Target, ribonuclease VapC: MGRAVPGDPVGDLILVDTSAYFALVDKSDRHHSSAVAFIRSNIVLLATTDLTLVETLNLVRARLGHSHAVRLGRQLLNPALTTVLKVSDEDMAQGWRLFQRYLDKDFSFTDCTSFALMERLRITTAFAFDLHFHQYGRFTIVP

Starting nanobody, numbered sequentially along the chain: EVQLVESGGGVVQPGGSLRLSCVASRIISRLQLVAWYRQTPGNQRDWLATIYINGRTNYADSVKGRFTVSRDNAKNTVYLQMNSLRPEDTALYYCRDLTNDYWGQGTLVTVSS

All structures and binding effects described here were computed, not measured.

## Design 1

The variant with isoleucine in place of Leu33 (CDR1) and aspartate in place of Asn58 (CDR2) gave about the same predicted affinity as the starting nanobody. Leu33 had grazed target Val10, Leu13 and Leu85, whereas Ile33 rested against Thr83. Asn58 had no stable partner, and Asp58 only brushed target Val10 and Gly11. The starting sequence remained the template for further substitutions.

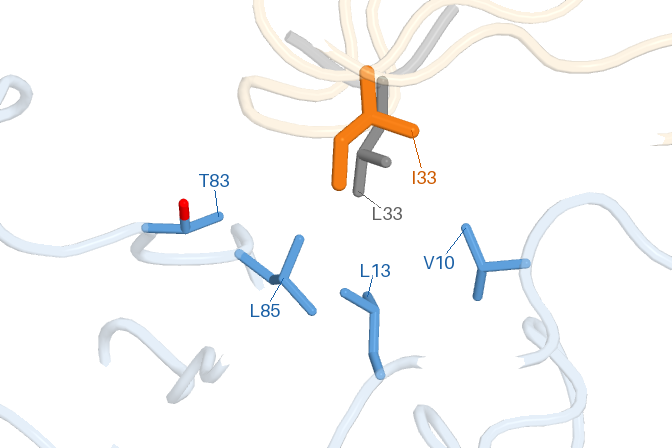
Isoleucine (orange) in place of Leu33 (gray), with target Val10, Leu13, Thr83 and Leu85 in blue. Throughout, dashed lines are the polar contacts of just the one model drawn; some don't hold up in repeat predictions, and the text doesn't count them.

## Design 2

Valine in place of Leu33 was predicted to weaken binding. The complex could not be modelled reliably, so the cause was unclear, although the shorter side chain may have lost leucine's marginal hydrophobic contacts. Leu33 was retained.

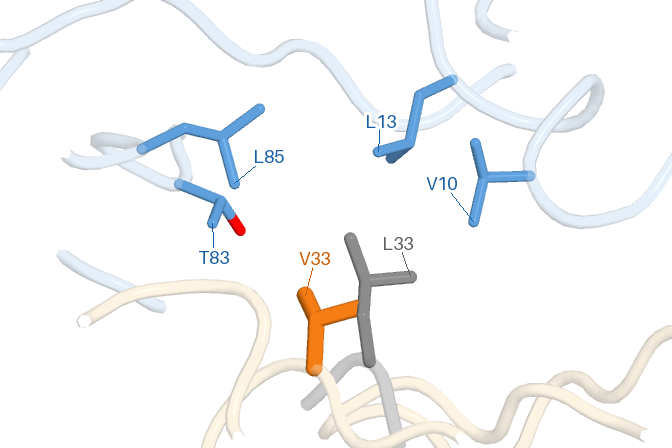
Valine in place of Leu33, with target Val10, Leu13, Thr83 and Leu85.

## Design 3

Carrying glutamate in place of Tyr52 (CDR2), the binder was predicted to bind worse than the template. Tyr52 had lain against target Val10 and Asp12, and the variant had no dependable pose. A carboxylate probably suited neither the hydrophobic valine nor the acidic aspartate. Tyr52 stayed.

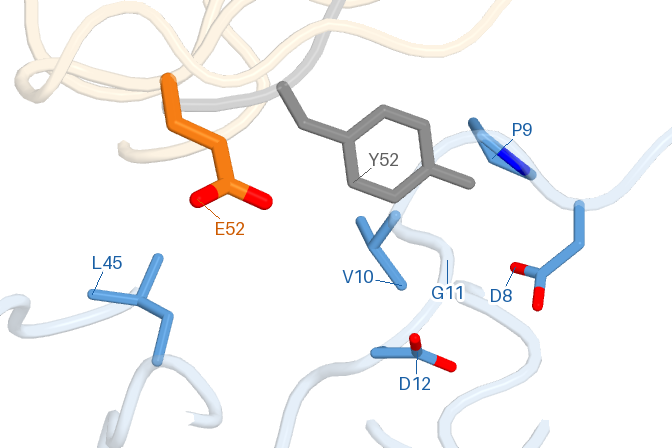
Glutamate in place of Tyr52, with target Asp8 to Asp12 and Leu45.

## Design 4

With asparagine in place of Leu98 (CDR3), predicted affinity moved upward. Asn98 preserved leucine's contact with target Leu121 and added a hydrogen bond to Arg120, which a hydrocarbon side chain cannot form. The pose shifted, bringing binder Leu33 against target Leu121, while binder Arg56 lost its salt bridge to Asp12. The new contacts apparently outweighed that loss, and this design became the template.

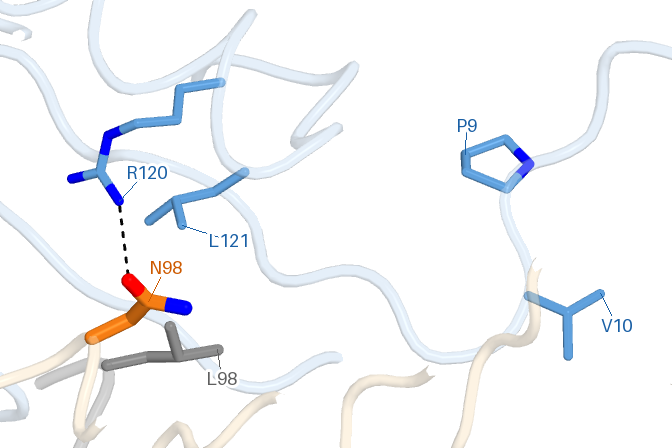
Asparagine in place of Leu98, with target Pro9, Val10, Arg120 and Leu121.

## Design 5

The variant with threonine in place of Asp101 (CDR3) showed a large loss of predicted affinity. Asp101 had rested on target Ser88, and the variant could not be placed with confidence. That contact alone did not explain so large an effect. Asp101 was kept.

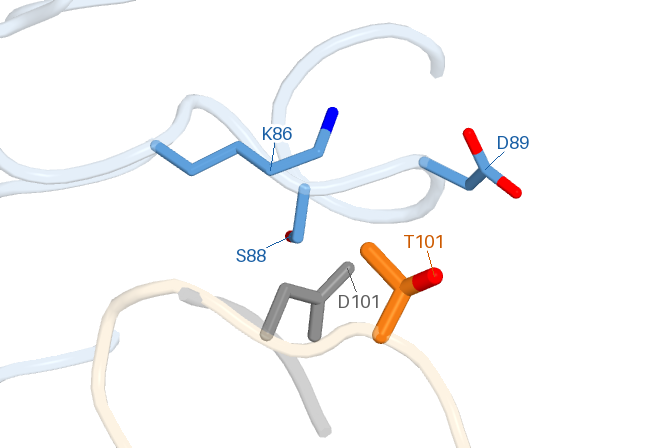
Threonine in place of Asp101, overlaid on the template's pose, with target Lys86, Ser88 and Asp89.

## Design 6

Aspartate in place of Asn58 was predicted to strengthen binding. Where asparagine had made no lasting contact, Asp58 lay against target Arg122 and formed a salt bridge with it. The same substitution had not made this bridge in design 1, alongside Ile33, so the pose adopted with Asn98 may have enabled it. Asp58 joined Asn98 in the template.

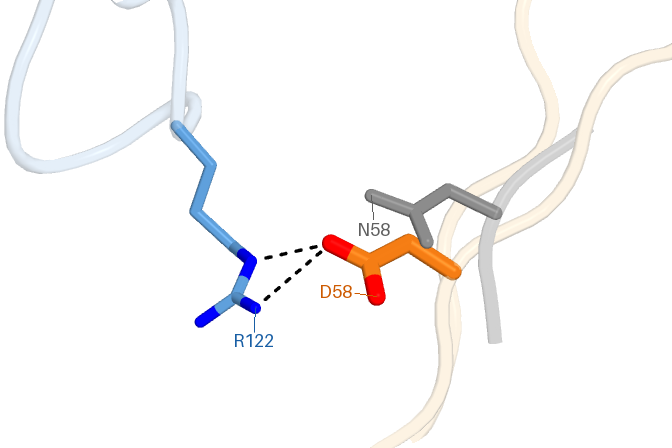
Aspartate in place of Asn58, with target Arg122.

## Design 7

Carrying tyrosine in place of Asp58, the binder was expected to bind less well than the template. The pose changed, and Tyr58 packed against and hydrogen-bonded to target Asp12. These contacts seemingly did not compensate for the lost salt bridge to target Arg122, and Asp58 was retained.

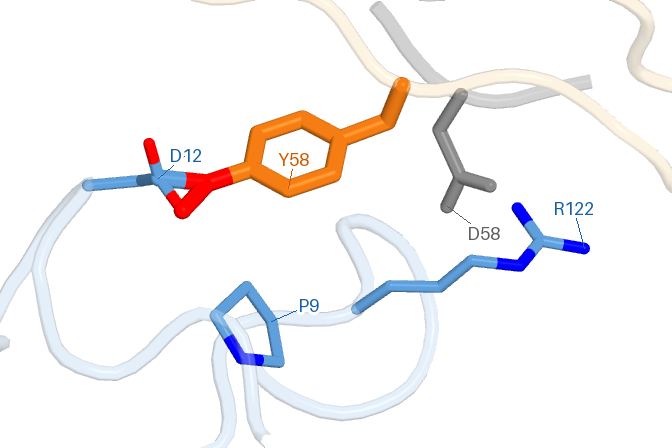
Tyrosine in place of Asp58, with target Pro9, Asp12 and Arg122.

## Design 8

With phenylalanine in place of Asn98, computed affinity fell sharply. No reliable pose emerged. The ring could not reproduce asparagine's hydrogen bond to target Arg120 and may have been too bulky beside Leu121, where leucine had been accommodated. Asn98 stayed.

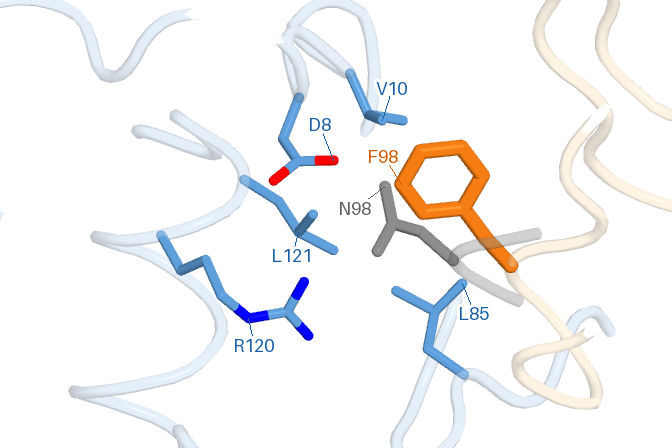
Phenylalanine in place of Asn98, with target Leu85, Arg120 and Leu121.

## Design 9

The variant with glutamate in place of Asp58 gave a large predicted loss of affinity. The binder shifted, Glu58 scarcely reached target Arg122, and binder Tyr52 lost its hydrogen bond to the backbone of target Leu121. Because the charge was conserved, the extra methylene group probably spoiled the geometry of the salt bridge. The template was unchanged.

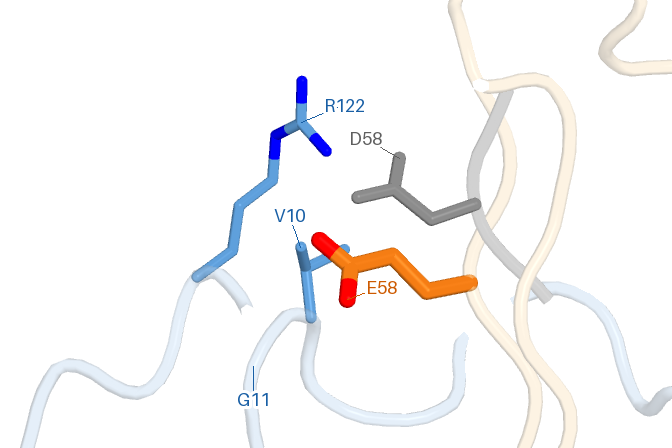
Glutamate in place of Asp58, with target Val10, Gly11 and Arg122.

## Design 10

Tyrosine in place of Asn100 (CDR3) was predicted to weaken binding greatly. Asn100 had only grazed target Lys86, and the variant's placement was uncertain, so the contacts offered no explanation. Asn100 was kept.

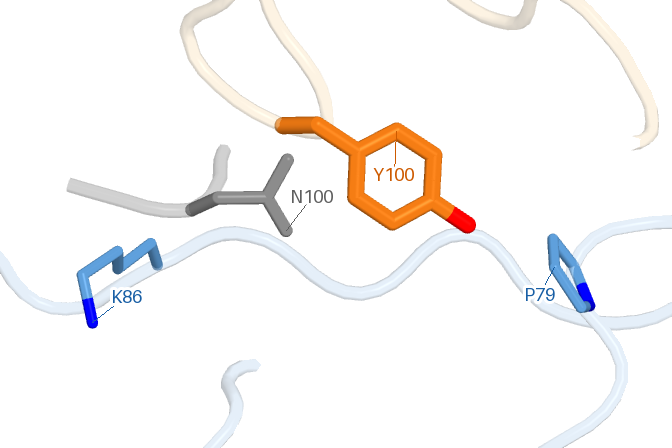
Tyrosine in place of Asn100, with target Pro79 and Lys86.

## Design 11

Carrying phenylalanine in place of Asp58 and valine in place of Thr99 (CDR3), the binder was predicted to bind far worse than the template. No dependable complex was obtained. Phenylalanine removed the charge that had paired with target Arg122. Thr99 had rested on target Leu85 and shared a backbone hydrogen bond with Lys86, both possible in principle for valine. The effects could not be separated, and neither substitution was kept.

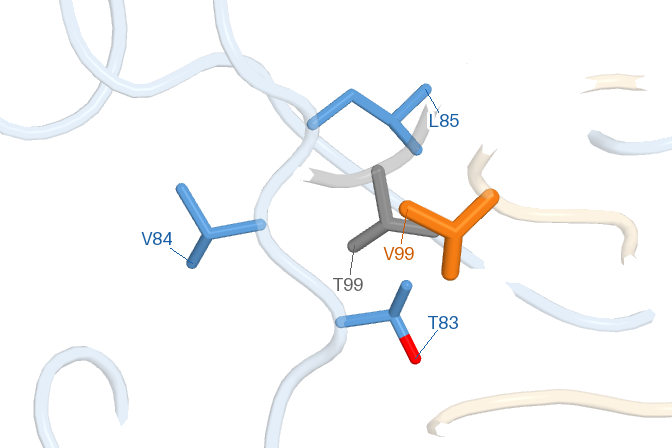
Valine in place of Thr99, with target Thr83, Val84 and Leu85.

## Design 12

With glycine in place of both Asp58 and Asn98, predicted affinity dropped steeply. The binding mode was unresolved. The substitutions removed the side chains that had engaged target Arg120, Leu121 and Arg122, and may also have loosened the binder's backbone. Both were discarded.

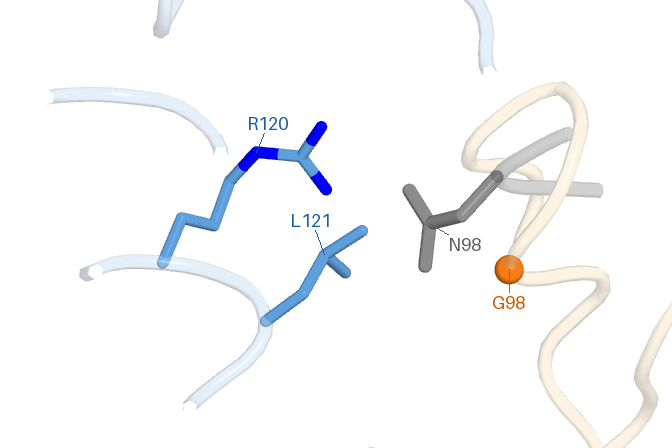
Glycine in place of Asn98, with target Arg120 and Leu121.

## Design 13

The variant with tryptophan in place of Arg56 (CDR2) showed a large loss of computed affinity. Arg56 had lain against target Asp12, whereas Trp56 met Gly11, and binder Asp58 no longer packed against target Arg122. A bulky neutral ring plausibly suited this acidic target loop less well than a flexible cation. Arg56 was retained.

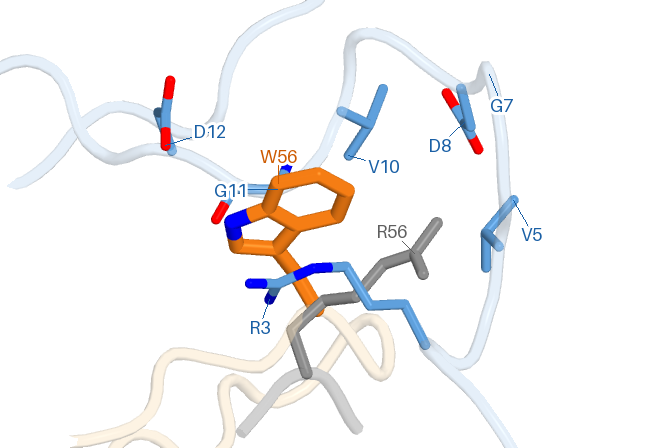
Tryptophan in place of Arg56, with target Asp8, Val10, Gly11 and Asp12.

## Design 14

Methionine in place of Thr57 (CDR2) and glutamate in place of Asn100 were together predicted to leave binding about unchanged. Neither residue at position 57 steadily engaged the target, and Glu100, like asparagine, only brushed target Lys86. Binder Leu33 gained contact with target Leu85, and binder Arg56 gained a hydrogen bond to the backbone of Arg122. Binder Asp101 lost its packing against Lys86, perhaps offsetting these gains. Neither substitution was adopted.

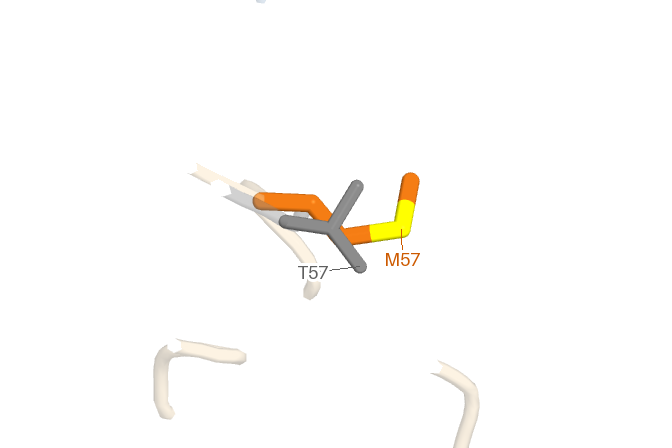
Methionine in place of Thr57, with no target residue near enough to be drawn.

## Design 15

Carrying lysine in place of Gln32 (CDR1) and methionine in place of Ile53 (CDR2), the binder was predicted to bind better than the template. Lys32 maintained the hydrogen bond to target Thr83 and added one to the backbone of Pro79. Ile53 had contacted target Leu45, while Met53 also reached Leu13 and Thr83. The greater reach of either side chain may have helped, but neither was tested alone. Both entered the template.

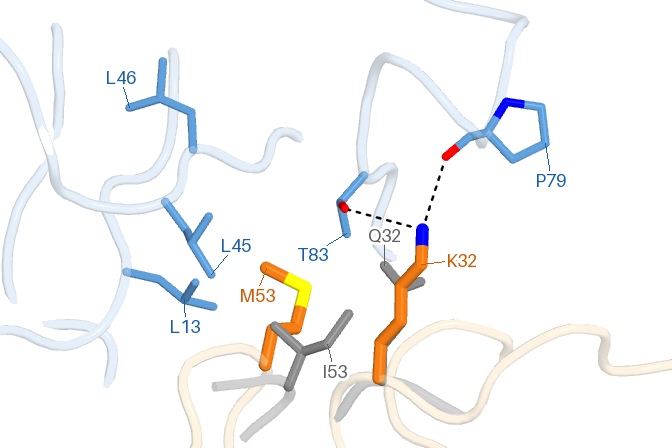
Lysine in place of Gln32 and methionine in place of Ile53, with target Leu13, Leu45, Pro79 and Thr83.

## Design 16

With serine in place of Asn54 (CDR2) and tyrosine in place of Asp101, predicted affinity moved far downward. Asn54 had rested on target Leu45, and Asp101 on Lys86 and Ser88, but the variant could not be positioned reliably. Design 5 suggested that losing Asp101 mattered, although Ser54 may have contributed. Both substitutions were discarded.

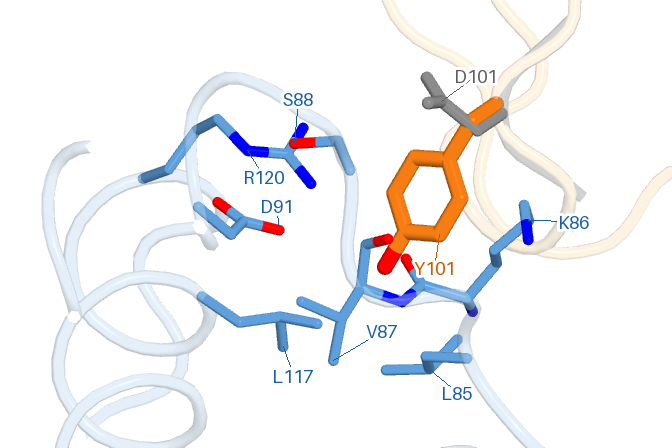
Tyrosine in place of Asp101, overlaid on the template's pose, with target Lys86, Val87, Ser88 and Asp91.

## Design 17

The variant with leucine in place of Arg56 and tryptophan in place of Asn100 gave a large predicted loss of affinity. Its pose was uncertain. In the template, Arg56 lay against target Val10 and Asp12 and had regained its salt bridge to the latter, which leucine cannot form. Asn100 had merely skimmed target Lys86, but tyrosine there had also fared poorly, so either substitution could have been responsible. Neither was kept.

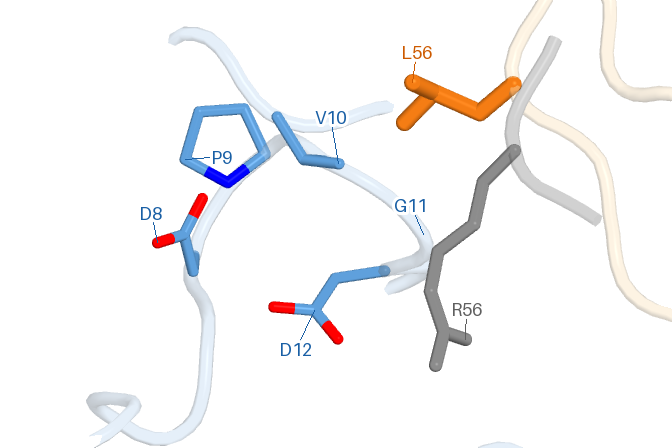
Leucine in place of Arg56, with target Asp8 to Asp12.

## Final design and target preferences

Design 15 was the best overall, combining Lys32, Met53, Asp58 and Asn98. It was predicted to bind far better than the starting nanobody, and its interface was modelled with moderate confidence.

Final sequence: EVQLVESGGGVVQPGGSLRLSCVASRIISRLKLVAWYRQTPGNQRDWLATIYMNGRTDYADSVKGRFTVSRDNAKNTVYLQMNSLRPEDTALYYCRDNTNDYWGQGTLVTVSS

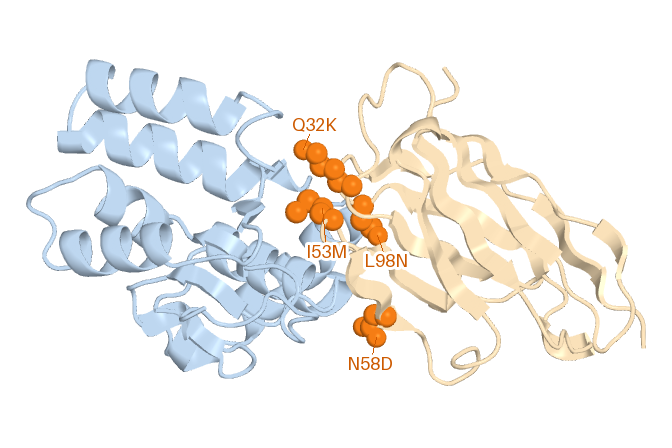
The final complex, with the target in pale blue, the binder in pale orange and the substituted side chains as orange spheres.

The predictions favored short polar side chains facing target Arg120 to Arg122: asparagine at binder position 98 to hydrogen-bond with Arg120, and aspartate at 58 to pair with Arg122. Between those arginines, target Leu121 received packing from binder Leu33 and a hydrogen bond to its backbone from Tyr52. Lysine at 32 and methionine at 53 were favored as a pair, supplying hydrogen bonds to target Pro79 and Thr83 and hydrophobic contact with Leu13 and Leu45. The preferred binder also kept cationic Arg56 beside target Asp12, Thr99 along Leu85 and Lys86, and Asp101 against Lys86 and Ser88.

The predictions disfavored aromatic residues at binder positions 56, 58, 98 and 100, glutamate at 52, valine at 33 and threonine at 101. Even glutamate at 58 was strongly disfavored, suggesting that side-chain length mattered there as well as charge.